# Side-chain swaps in a minibinder against a DUF1573 protein

The target is a DUF1573 domain-containing protein from Flavobacteriaceae.

Target sequence: MIRKGFILLGAMSLVLFTSCKDDASKKIKSENVAQAAERDAQSKNFAAMTFDKTEHDFGTINEGDQVETKFTFTNTGSSPLLISNIKGSCGCTVPNDWPREPIAPGEKGEFTVKYNSTNKPNLKTNTVTVTANTEKGREMVRIKAFATPNPELEAKRAKAKADREARMKAQQEAQKAAAAKSGNDGHNH

Starting binder sequence: MSKKEKEMKKFERLMSMFDGPNMDYLIKEAGGKKNVKKVRKKINKMFEAGRKGDVEKFKKIVEEIKDEISEKMYEYYLWMLERLKKIQ

Predicted structure:
Amino acid sequence: MIRKGFILLGAMSLVLFTSCKDDASKKIKSENVAQAAERDAQSKNFAAMTFDKTEHDFGTINEGDQVETKFTFTNTGSSPLLISNIKGSCGCTVPNDWPREPIAPGEKGEFTVKYNSTNKPNLKTNTVTVTANTEKGREMVRIKAFATPNPELEAKRAKAKADREARMKAQQEAQKAAAAKSGNDGHNH
Amino acid sequence: MSKKEKEMKKFERLMSMFDGPNMDYLIKEAGGKKNVKKVRKKINKMFEAGRKGDVEKFKKIVEEIKDEISEKMYEYYLWMLERLKKIQ
């Protein structure tokens, strides 16, 4: 065996011999690093959520489409993970399918996020907030979508905008007229 | 603010997270429907003890409700108890 190892060194010595040494060295280092990481996690005594993805891009959809995705996570902390609430920003809903019971260290969980793109044309980004016993107390994921505007809804929004602008302009002209009247009275008196 | 005051604020946030419909759901699923109000009242007293730093009262109530909550929730409240001890 030792003589065969020396013969091979003539042709393959740098790769195979170094790999054997590196394997043994890496094993020792890996065990020491793992033990240190375990002690550090236990000393913090918090749960931790590590997500497989922290953002989901629905890509291009049509305004009025309802789309959904799942966020999967692992409790990478040393303590039981308890989720007290999951809430999305406007247009996002989180069904009651998320884990209610504590999730042990190393175990996985998931929740669904639904997005309704009605009246949310173009690019929108929405935040989903998980309230839990992590160090931060809140964990966040995001969804985004580009909803191609619905022509009828776009026309409706354009009309509403024009109506608001007309009211604002009329109010501005009324205030301007009232200020001019008040200034004339003060000047003549 | 002291380290103890900062840790107590974190502990109080943990307690306030469970003041809502999710807690009633967990009590019902674990202990049955008929005692939700009674068990929630005990949990509120446990949290009041926690806000005062009263480790012994917190522990006493955790043990009183052990059979009316799930094993996973009992272990979670033991985790809260250990945090409260470390803060004091």
């Amino acid at each position: 065996m030792i003589r065969k190892g020396f013969i091979l060194l003539g042709a393959m010595s740098l790769v195979l011999f170094t790999s054997c040494k590196d394997d043994a060295s890496k094993k020792i280092k890996s065990e020491n690093v793992a033990q240190a990481a375990e002690r550090d996690a236990q000393s913090k005594n918090f749960a931790a959520m590590t997500f497989d993805k922290t953002e989901h891009d629905f890509g291009t959809i049509n305004e009025g489409d309802q789309v959904e995705t799942k966020f999967t996570f692992t409790n990478t902390g040393s303590s039981p993970l308890l989720i007290s609430n999951i809430k999305g920003s406007c247009g996002c809903t989180v069904p009651n399918d998320w884990p209610r019971e504590p999730i042990a260290p190393g175990e996985k969980g998931e929740f669904t996020v639904k997005y309704n793109s009605t009246n949310k044309p173009n690019l929108k980004t929405n935040t989903v907030t998980v309230t839990a016993n992590t160090e931060k107390g809140r964990e966040m994921v995001r969804i985004k979508a580009f909803a191609t505007p619905n022509p009828e809804l776009e026309a409706k929004r354009a009309k509403a905008k024009a109506d608001r602008e007309a009211r604002m302009k009329a109010q501005q002209e009324a205030q301007k007229a009232a200020a001019a009247k008040s200034g004339n009275d003060g000047h003549n008196h | 603010m002291s380290k103890k005051e900062k840790e107590m604020k974190k502990f109080e946030r943990l307690m306030s997270m469970f003041d809502g419909p999710n807690m009633d759901y967990l009590i019902k699923e674990a202990g049955g429907k008929k005692n939700v109000k009674k068990v929630r009242k005990k949990i509120n007293k446990m949290f009041e003890a926690g806000r005062k730093g009263d480790v012994e009262k917190f522990k006493k109530i955790v043990e009183e409700i052990k059979d009316e909550i799930s094993e996973k929730m009992y272990e979670y409240y033991l985790w809260m108890l250990e945090r409260l001890k470390k803060i004091q």

Every structure described here, and every gain, loss or lack of change in binding, is estimated by computation rather than measured.

## The binder's contact face: helices 1, 2 and 5

Consider L14Y+M17F+L26D+W79Q, which is predicted to bind far worse than the parent, meaning the best design so far (here, the starting binder). In the parent, L14, M17 and W79 gather around target N133, while L26 lies against target R100 and E101. The variant has no reliable bound pose. Bulkier rings on helix 1 and polar replacements elsewhere may both spoil the packing, and the swaps are dropped.

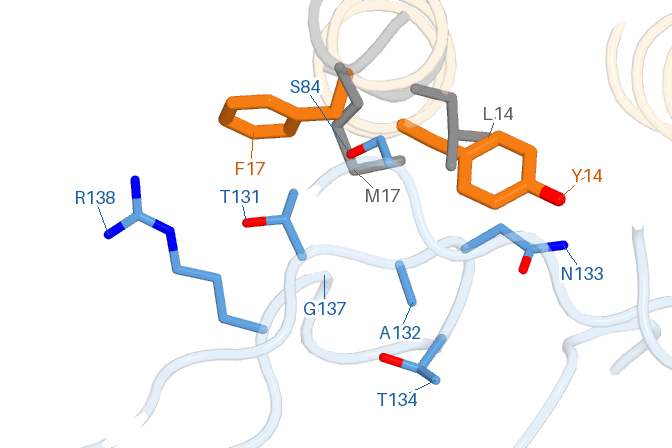
Binder swaps M17F and L14Y on the parent's pose near target A132, N133 and T134, with old side chains gray, new ones orange and target residues blue. Throughout, dashed lines are the polar contacts of just the one model drawn; the discussion ignores those that don't recur across predictions.

For the N22D+Y25Q design, we'd expect binding on par with the parent's. On helix 2, N22 only grazes the target, whereas D22 forms a salt bridge with target R100. Meanwhile, Q25 gives up the tyrosine's packing against that arginine, and binder E29 comes near the like-charged target E101. Gains and losses plausibly cancel, and the parent stays.

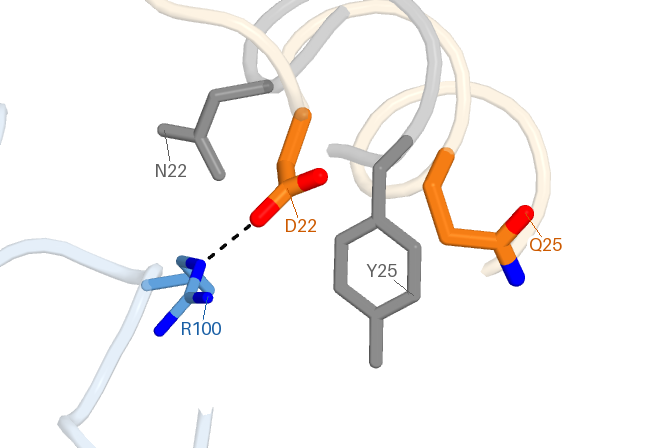
Binder swaps N22D and Y25Q beside target R100.

The predicted effect of M17H+F18I+K72L+W79N on binding is strongly unfavorable. The parent's M17 covers target A132 and N133, F18 touches target L82, K72 rests on target P102, and W79 hydrogen-bonds to target S79. The variant cannot be placed with confidence. Trading methionine and tryptophan for more polar residues may remove too much hydrophobic surface.

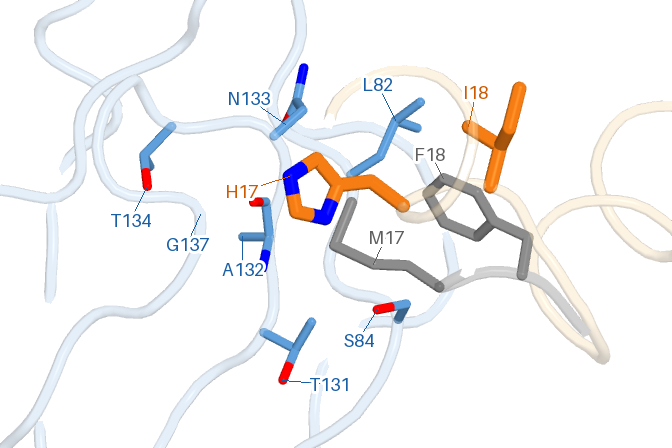
Binder swaps M17H and F18I near target L82, A132 and N133.

Once E71P+Y76L is made, the binder is expected to grip the target more loosely than the parent does. Binder E71 has no steady contact, but Y76 spans target L82 and P102. Leucine may be too short to do the same, and proline may alter the start of helix 5. No dependable pose emerges to test either idea.

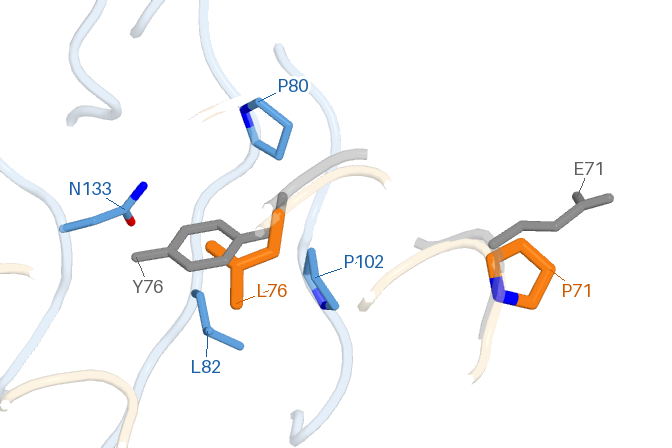
Binder swaps Y76L and E71P on the parent's pose, with target P80, L82, P102 and N133.

Consider S70T+M73A, which tends to worsen binding in the predictions. The parent's loop residue S70 hydrogen-bonds to target E101, and M73 lies against target P102. The variant's placement is uncertain, but alanine probably cannot reach the proline, and threonine's extra methyl could disturb the hydrogen bond.

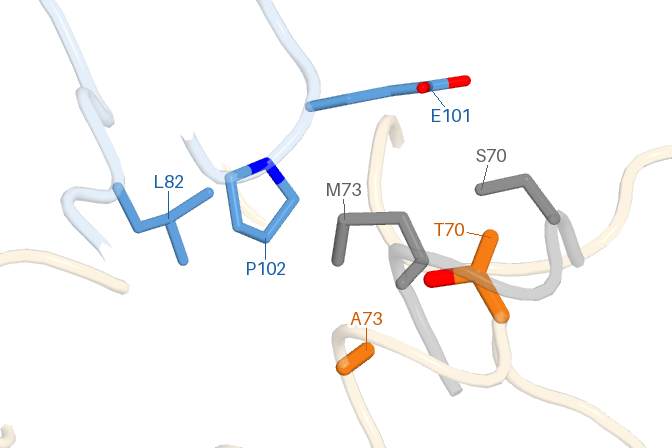
Binder swaps M73A and S70T near target L82, E101 and P102.

For Y25W+W79R, we'd expect binding far weaker than the parent's. Binder Y25 leans on target R100, and W79 fits against target N45, S79 and N133. With both replaced, no convincing complex is found. Arginine can donate hydrogen bonds, but it may be a poor substitute for a broad, rigid ring. The starting binder remains the parent.

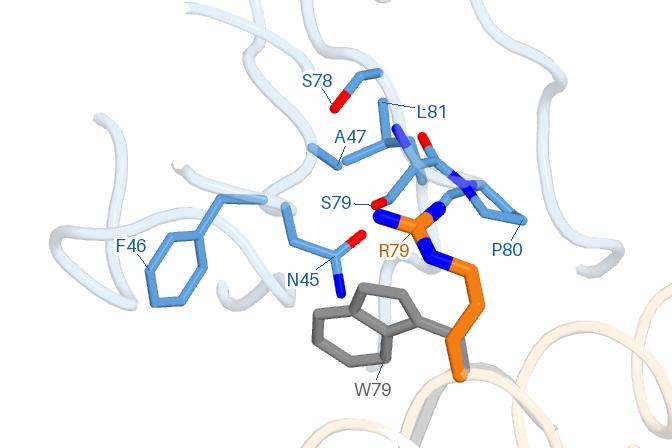
Binder swap W79R on the parent's pose near target N45, F46, S79 and P80.

## Around target L82, R100 and P102

The computed effect of Y25K+L26M+K72R+M73F on binding is strongly favorable. Binder K72 and M73 each touch only target P102. Their replacements reach further: R72 also hydrogen-bonds to that proline's backbone and forms a salt bridge with target E107, while F73 spreads across target L82, E101 and P102. Elsewhere, binder R13 gains a hydrogen bond to the backbone of target T134, and binder E29 settles against target R100.

The helix 2 swaps look less helpful, since K25 puts a positive charge near target R100 and M26 only brushes the target. The contacts suggest that arginine's bonding reach and phenylalanine's flat face drive the gain, although neither is tested alone. All four swaps are carried forward in the new parent.

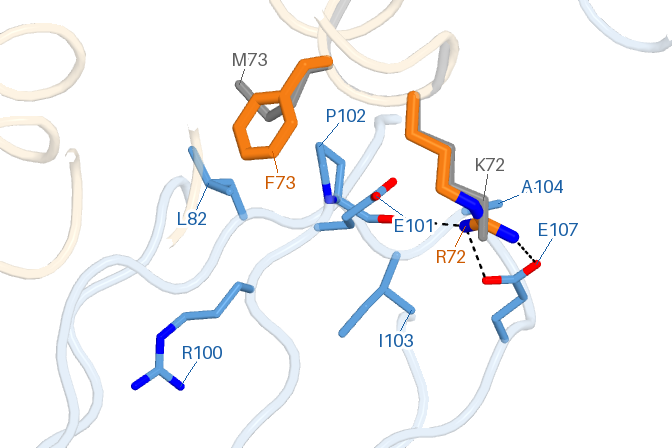
Binder swaps K72R and M73F with target L82, E101, P102 and E107.

Once M17Y+F73W is made, the binder is predicted to hold the target far more loosely than the parent does. Both positions keep their partners, and Y17 adds a hydrogen bond to the backbone of target A132. However, the pose shifts: binder N22 gains a hydrogen bond to target R100, but binder E29 leaves that arginine, and binder Y76 and W79 lose target N133. The larger rings may wedge apart surfaces that already fit.

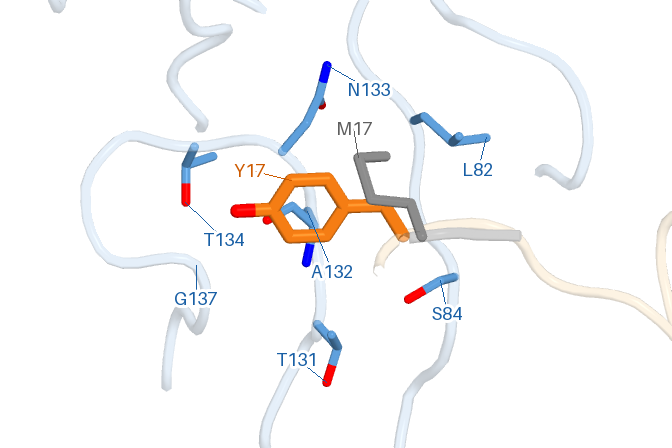
Binder swap M17Y among target L82, S84, A132 and N133.

Consider K25W+Y76M, which is modelled to worsen binding greatly. It removes the like-charge pairing of binder K25 with target R100, but also the Y76 ring that bridges target L82, P102 and N133. No reliable pose results. As with leucine earlier, a nonaromatic side chain may be inadequate at position 76, though the bulky W25 could also interfere.

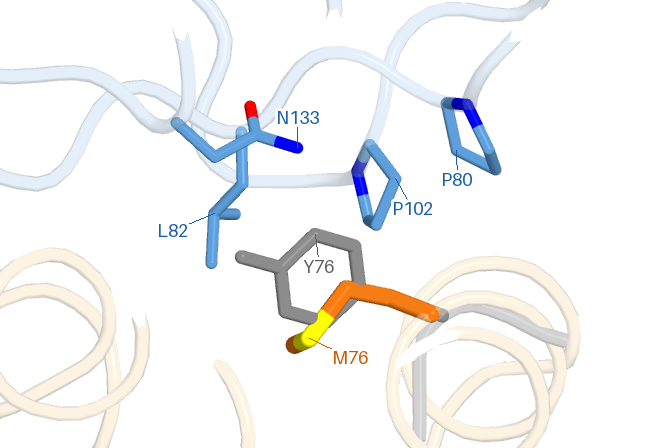
Binder swap Y76M on the parent's pose near target L82, P102 and N133.

## The rim of the interface

For N22Y+E71Y+E75W+L78E, we'd expect much weaker binding than the parent's. Binder N22 hydrogen-bonds to target N85 and the backbone of target S84, while the other three positions have no steady contact. The variant binds in a different pose, with Y22 on target P105, Y71 on target A36 and D40, W75 on target F46 and N133, and E78 unengaged. The new aromatic contacts apparently do not make up for leaving the original arrangement.

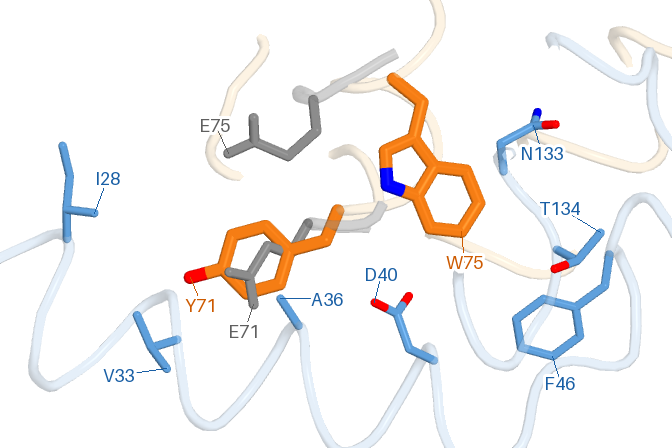
Binder swaps E71Y and E75W with target A36, D40, F46 and N133.

The predicted effect of N22D+Y77F on binding is favorable. Binder D22 gives up the asparagine's hydrogen bonds and only skims target N96, W98 and R100. Neither tyrosine nor phenylalanine at position 77 touches the target steadily, so these contacts do not explain the gain. Attraction to target R100 or better packing within the binder might contribute. Both swaps are kept, and this design becomes the parent.

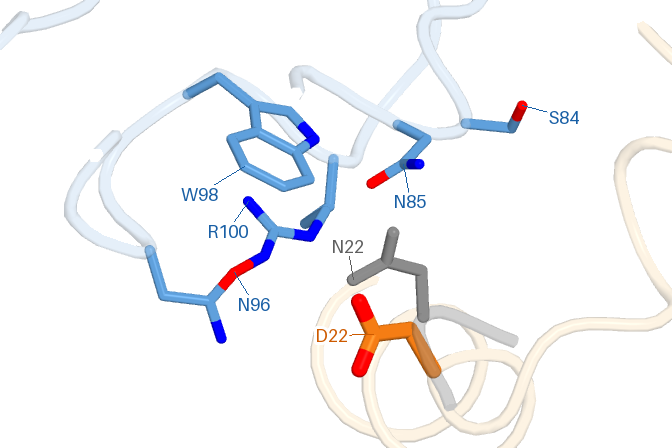
Binder swap N22D near target S84, N85, N96, W98 and R100.

Once R13K+R72S+L78K+E82K is made, the modelled grip is far looser than the parent's. In the parent, R13 hydrogen-bonds to the backbone of target T134, E135 and K136, and L78 and E82 lie against target R39. None of the new lysines makes a steady contact. Binder S72 hydrogen-bonds to target E101 but lacks the arginine's salt bridge, and binder K10 and L14 lose target F46. Positive charge alone seems insufficient at position 13, where arginine can offer several hydrogen bonds across a wider span.

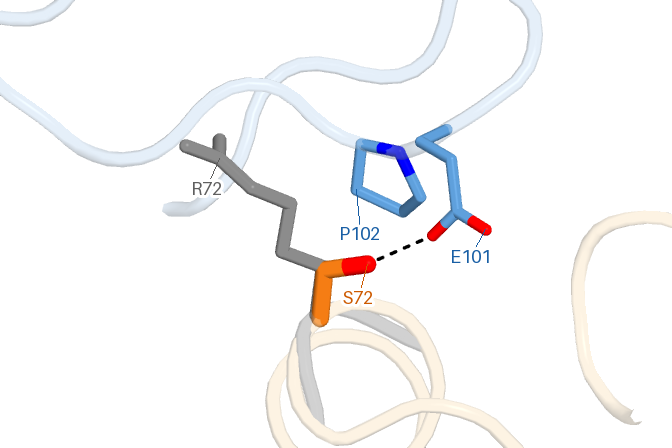
Binder swap R72S beside target E101 and P102.

## The aromatic face of helix 5 and its flanking residues

Consider R13M+K25N+F73G+Y76R, which is predicted to weaken binding sharply. The parent's F73 and Y76 together cover target L82 and P102, R13 holds the target backbone, and K25 lies along target N96 and R100. The variant finds no trustworthy pose. Glycine probably leaves a gap and loosens the helix, arginine brings charge to a nonpolar patch, and methionine cannot donate the bonds that R13 makes.

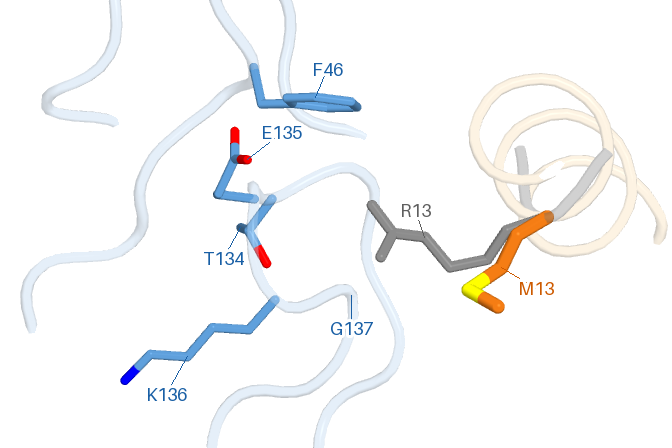
Binder swap R13M on the parent's pose near target T134, E135, K136 and G137.

For R72K+Y76F, we'd expect binding far below the parent's. Both new side chains keep their packing partners, but K72 loses the salt bridge to target E107 and the backbone hydrogen bond to target P102. On helix 1, binder K10 loses its salt bridge with target E135, and binder R13 releases target T134 and G137. Even conservative swaps can thus disturb distant contacts, although the role of the missing tyrosine hydroxyl is unresolved.

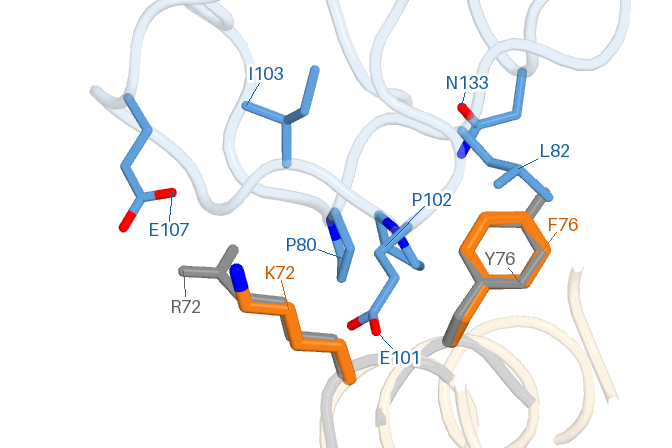
Binder swaps Y76F and R72K with target L82, P102, E107 and N133.

The computed effect of Y76V+K86T on binding is strongly unfavorable. Binder V76 touches target P80 and P102 but no longer reaches target L82 or N133, and T86 loses the lysine's salt bridge with target D40. Binder M26 and W79 pick up contacts, yet binder R13 loses much of its hold on the target backbone. Shortening either side chain could account for the decline.

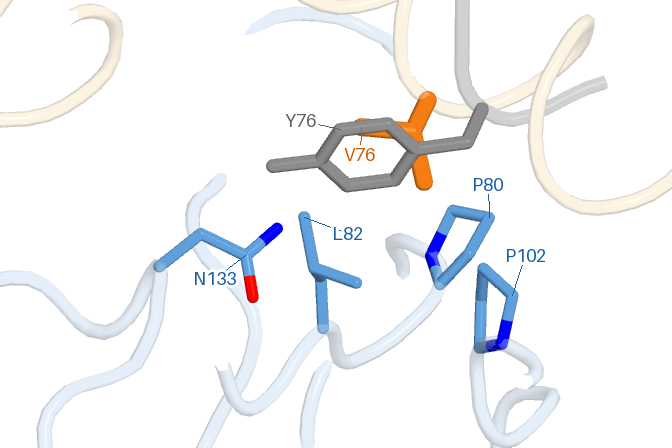
Binder swap Y76V among target P80, L82, P102 and N133.

Once L14V+S70A+E82Q+R83E is made, the binder is expected to hold on far more weakly than the parent. The parent's L14 sits against target F46 and N133, S70 bonds to target E101, and R83 bonds to the backbone of target S43. The variant has no well-defined pose. Although E82Q could relieve repulsion from target D40, R83E adds an acid next door, alanine has no hydroxyl, and valine offers less reach.

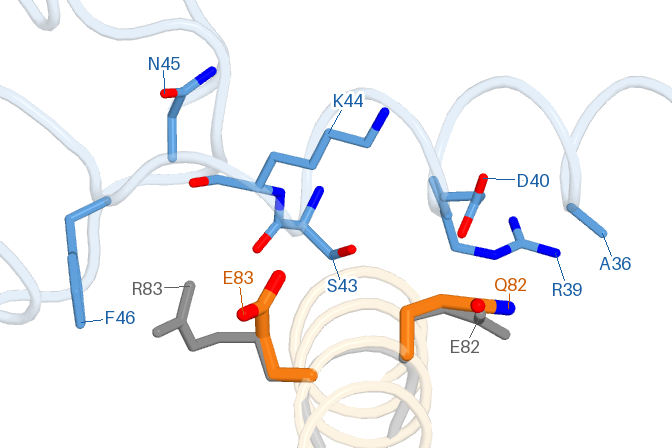
Binder swaps R83E and E82Q on the parent's pose near target R39, D40, S43 and F46.

Consider F18L+K25D+R72Y+R83M, which greatly worsens predicted binding. Binder L18 still touches target L82. Binder D25 might seem a natural partner for target R100, but it makes no steady contact, whereas the longer lysine lies along that arginine. Binder Y72 keeps its packing without the polar bonds, and M83 only grazes target S43 and F46. Losing the bonds of both binder arginines is a plausible cause.

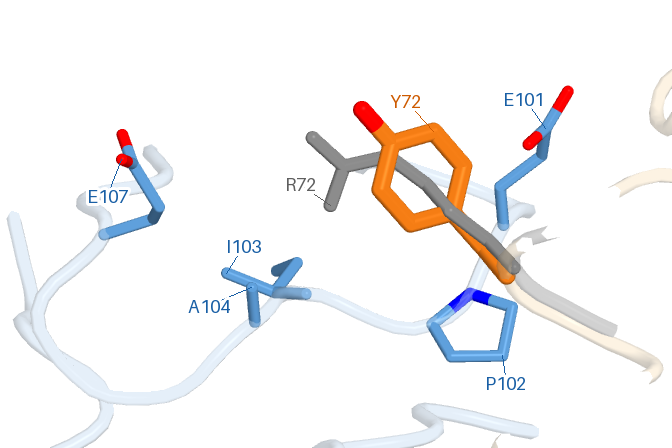
Binder swap R72Y near target E101, P102 and E107.

For R13K+E29K+F73M+W79F, we'd expect much weaker binding than the parent's. The parent's W79 nestles among target Q42, S43, F46, S79, P80 and N133, hydrogen-bonding to target S79 and the Q42 backbone. Phenylalanine can make neither bond. The other swaps remove the R13 guanidinium and the F73 ring, and put a positive charge where binder E29 meets target R100. Any of these could explain why no reliable pose is found, and the parent stays.

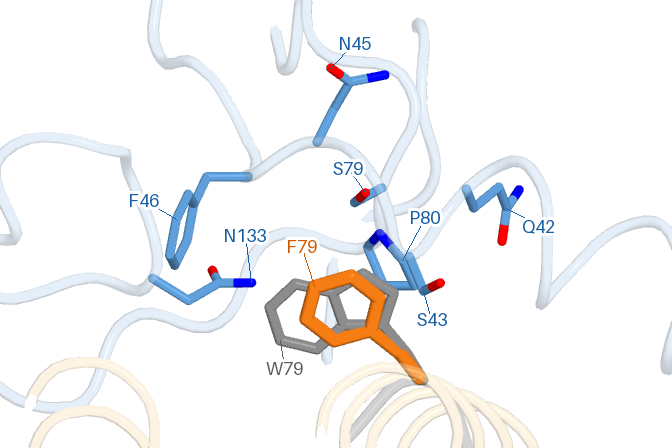
Binder swap W79F on the parent's pose among target Q42, S43, F46, S79, P80 and N133.

## The interface as a whole

The best design overall carries N22D+Y25K+L26M+K72R+M73F+Y77F. It has a confidently modelled interface and is predicted to bind far better than the starting binder.

Final binder sequence: MSKKEKEMKKFERLMSMFDGPDMDKMIKEAGGKKNVKKVRKKINKMFEAGRKGDVEKFKKIVEEIKDEISERFYEYFLWMLERLKKIQ

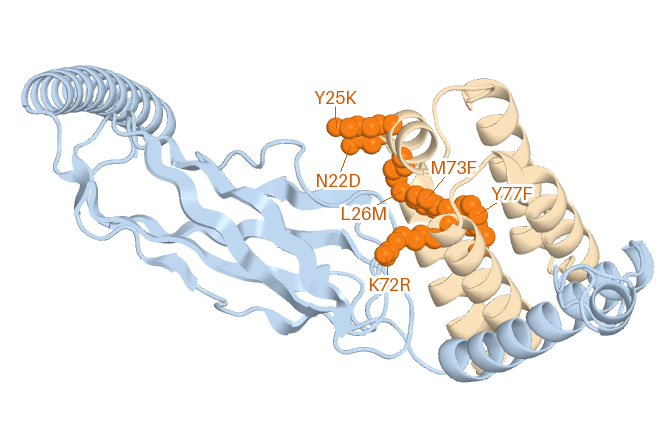
The whole final complex, with the target pale blue, the binder pale orange and the side chains that differ from the start as orange spheres.

Because every design combines swaps, preferences at single positions are inferences. The predictions favor an aromatic face on binder helix 5, with F73 and Y76 over target L82 and P102, and W79 packing and hydrogen-bonding beside target S79. On helix 1, the nonpolar L14, M17 and F18 extend this surface across target F46, L82 and N133.

Around that core, the predictions favor side chains that reach specific polar partners. Binder R13 bonds to the target backbone from T134 to K136, binder R72 to target E107 and the P102 backbone, and binder R83 to the backbone of target S43. Binder S70 pairs with target E101, while binder K10 and K86 form salt bridges with target E135 and D40, respectively. Binder D22 and F77 are favored together, for reasons the contacts leave open.

The predictions disfavor designs that replace binder Y76 or W79, trade the arginines even for lysine, enlarge M17 and F73 together, or load the rim with aromatic rings. What they reward on this target is a closely fitted hydrophobic core, flanked by arginines that reach its backbone.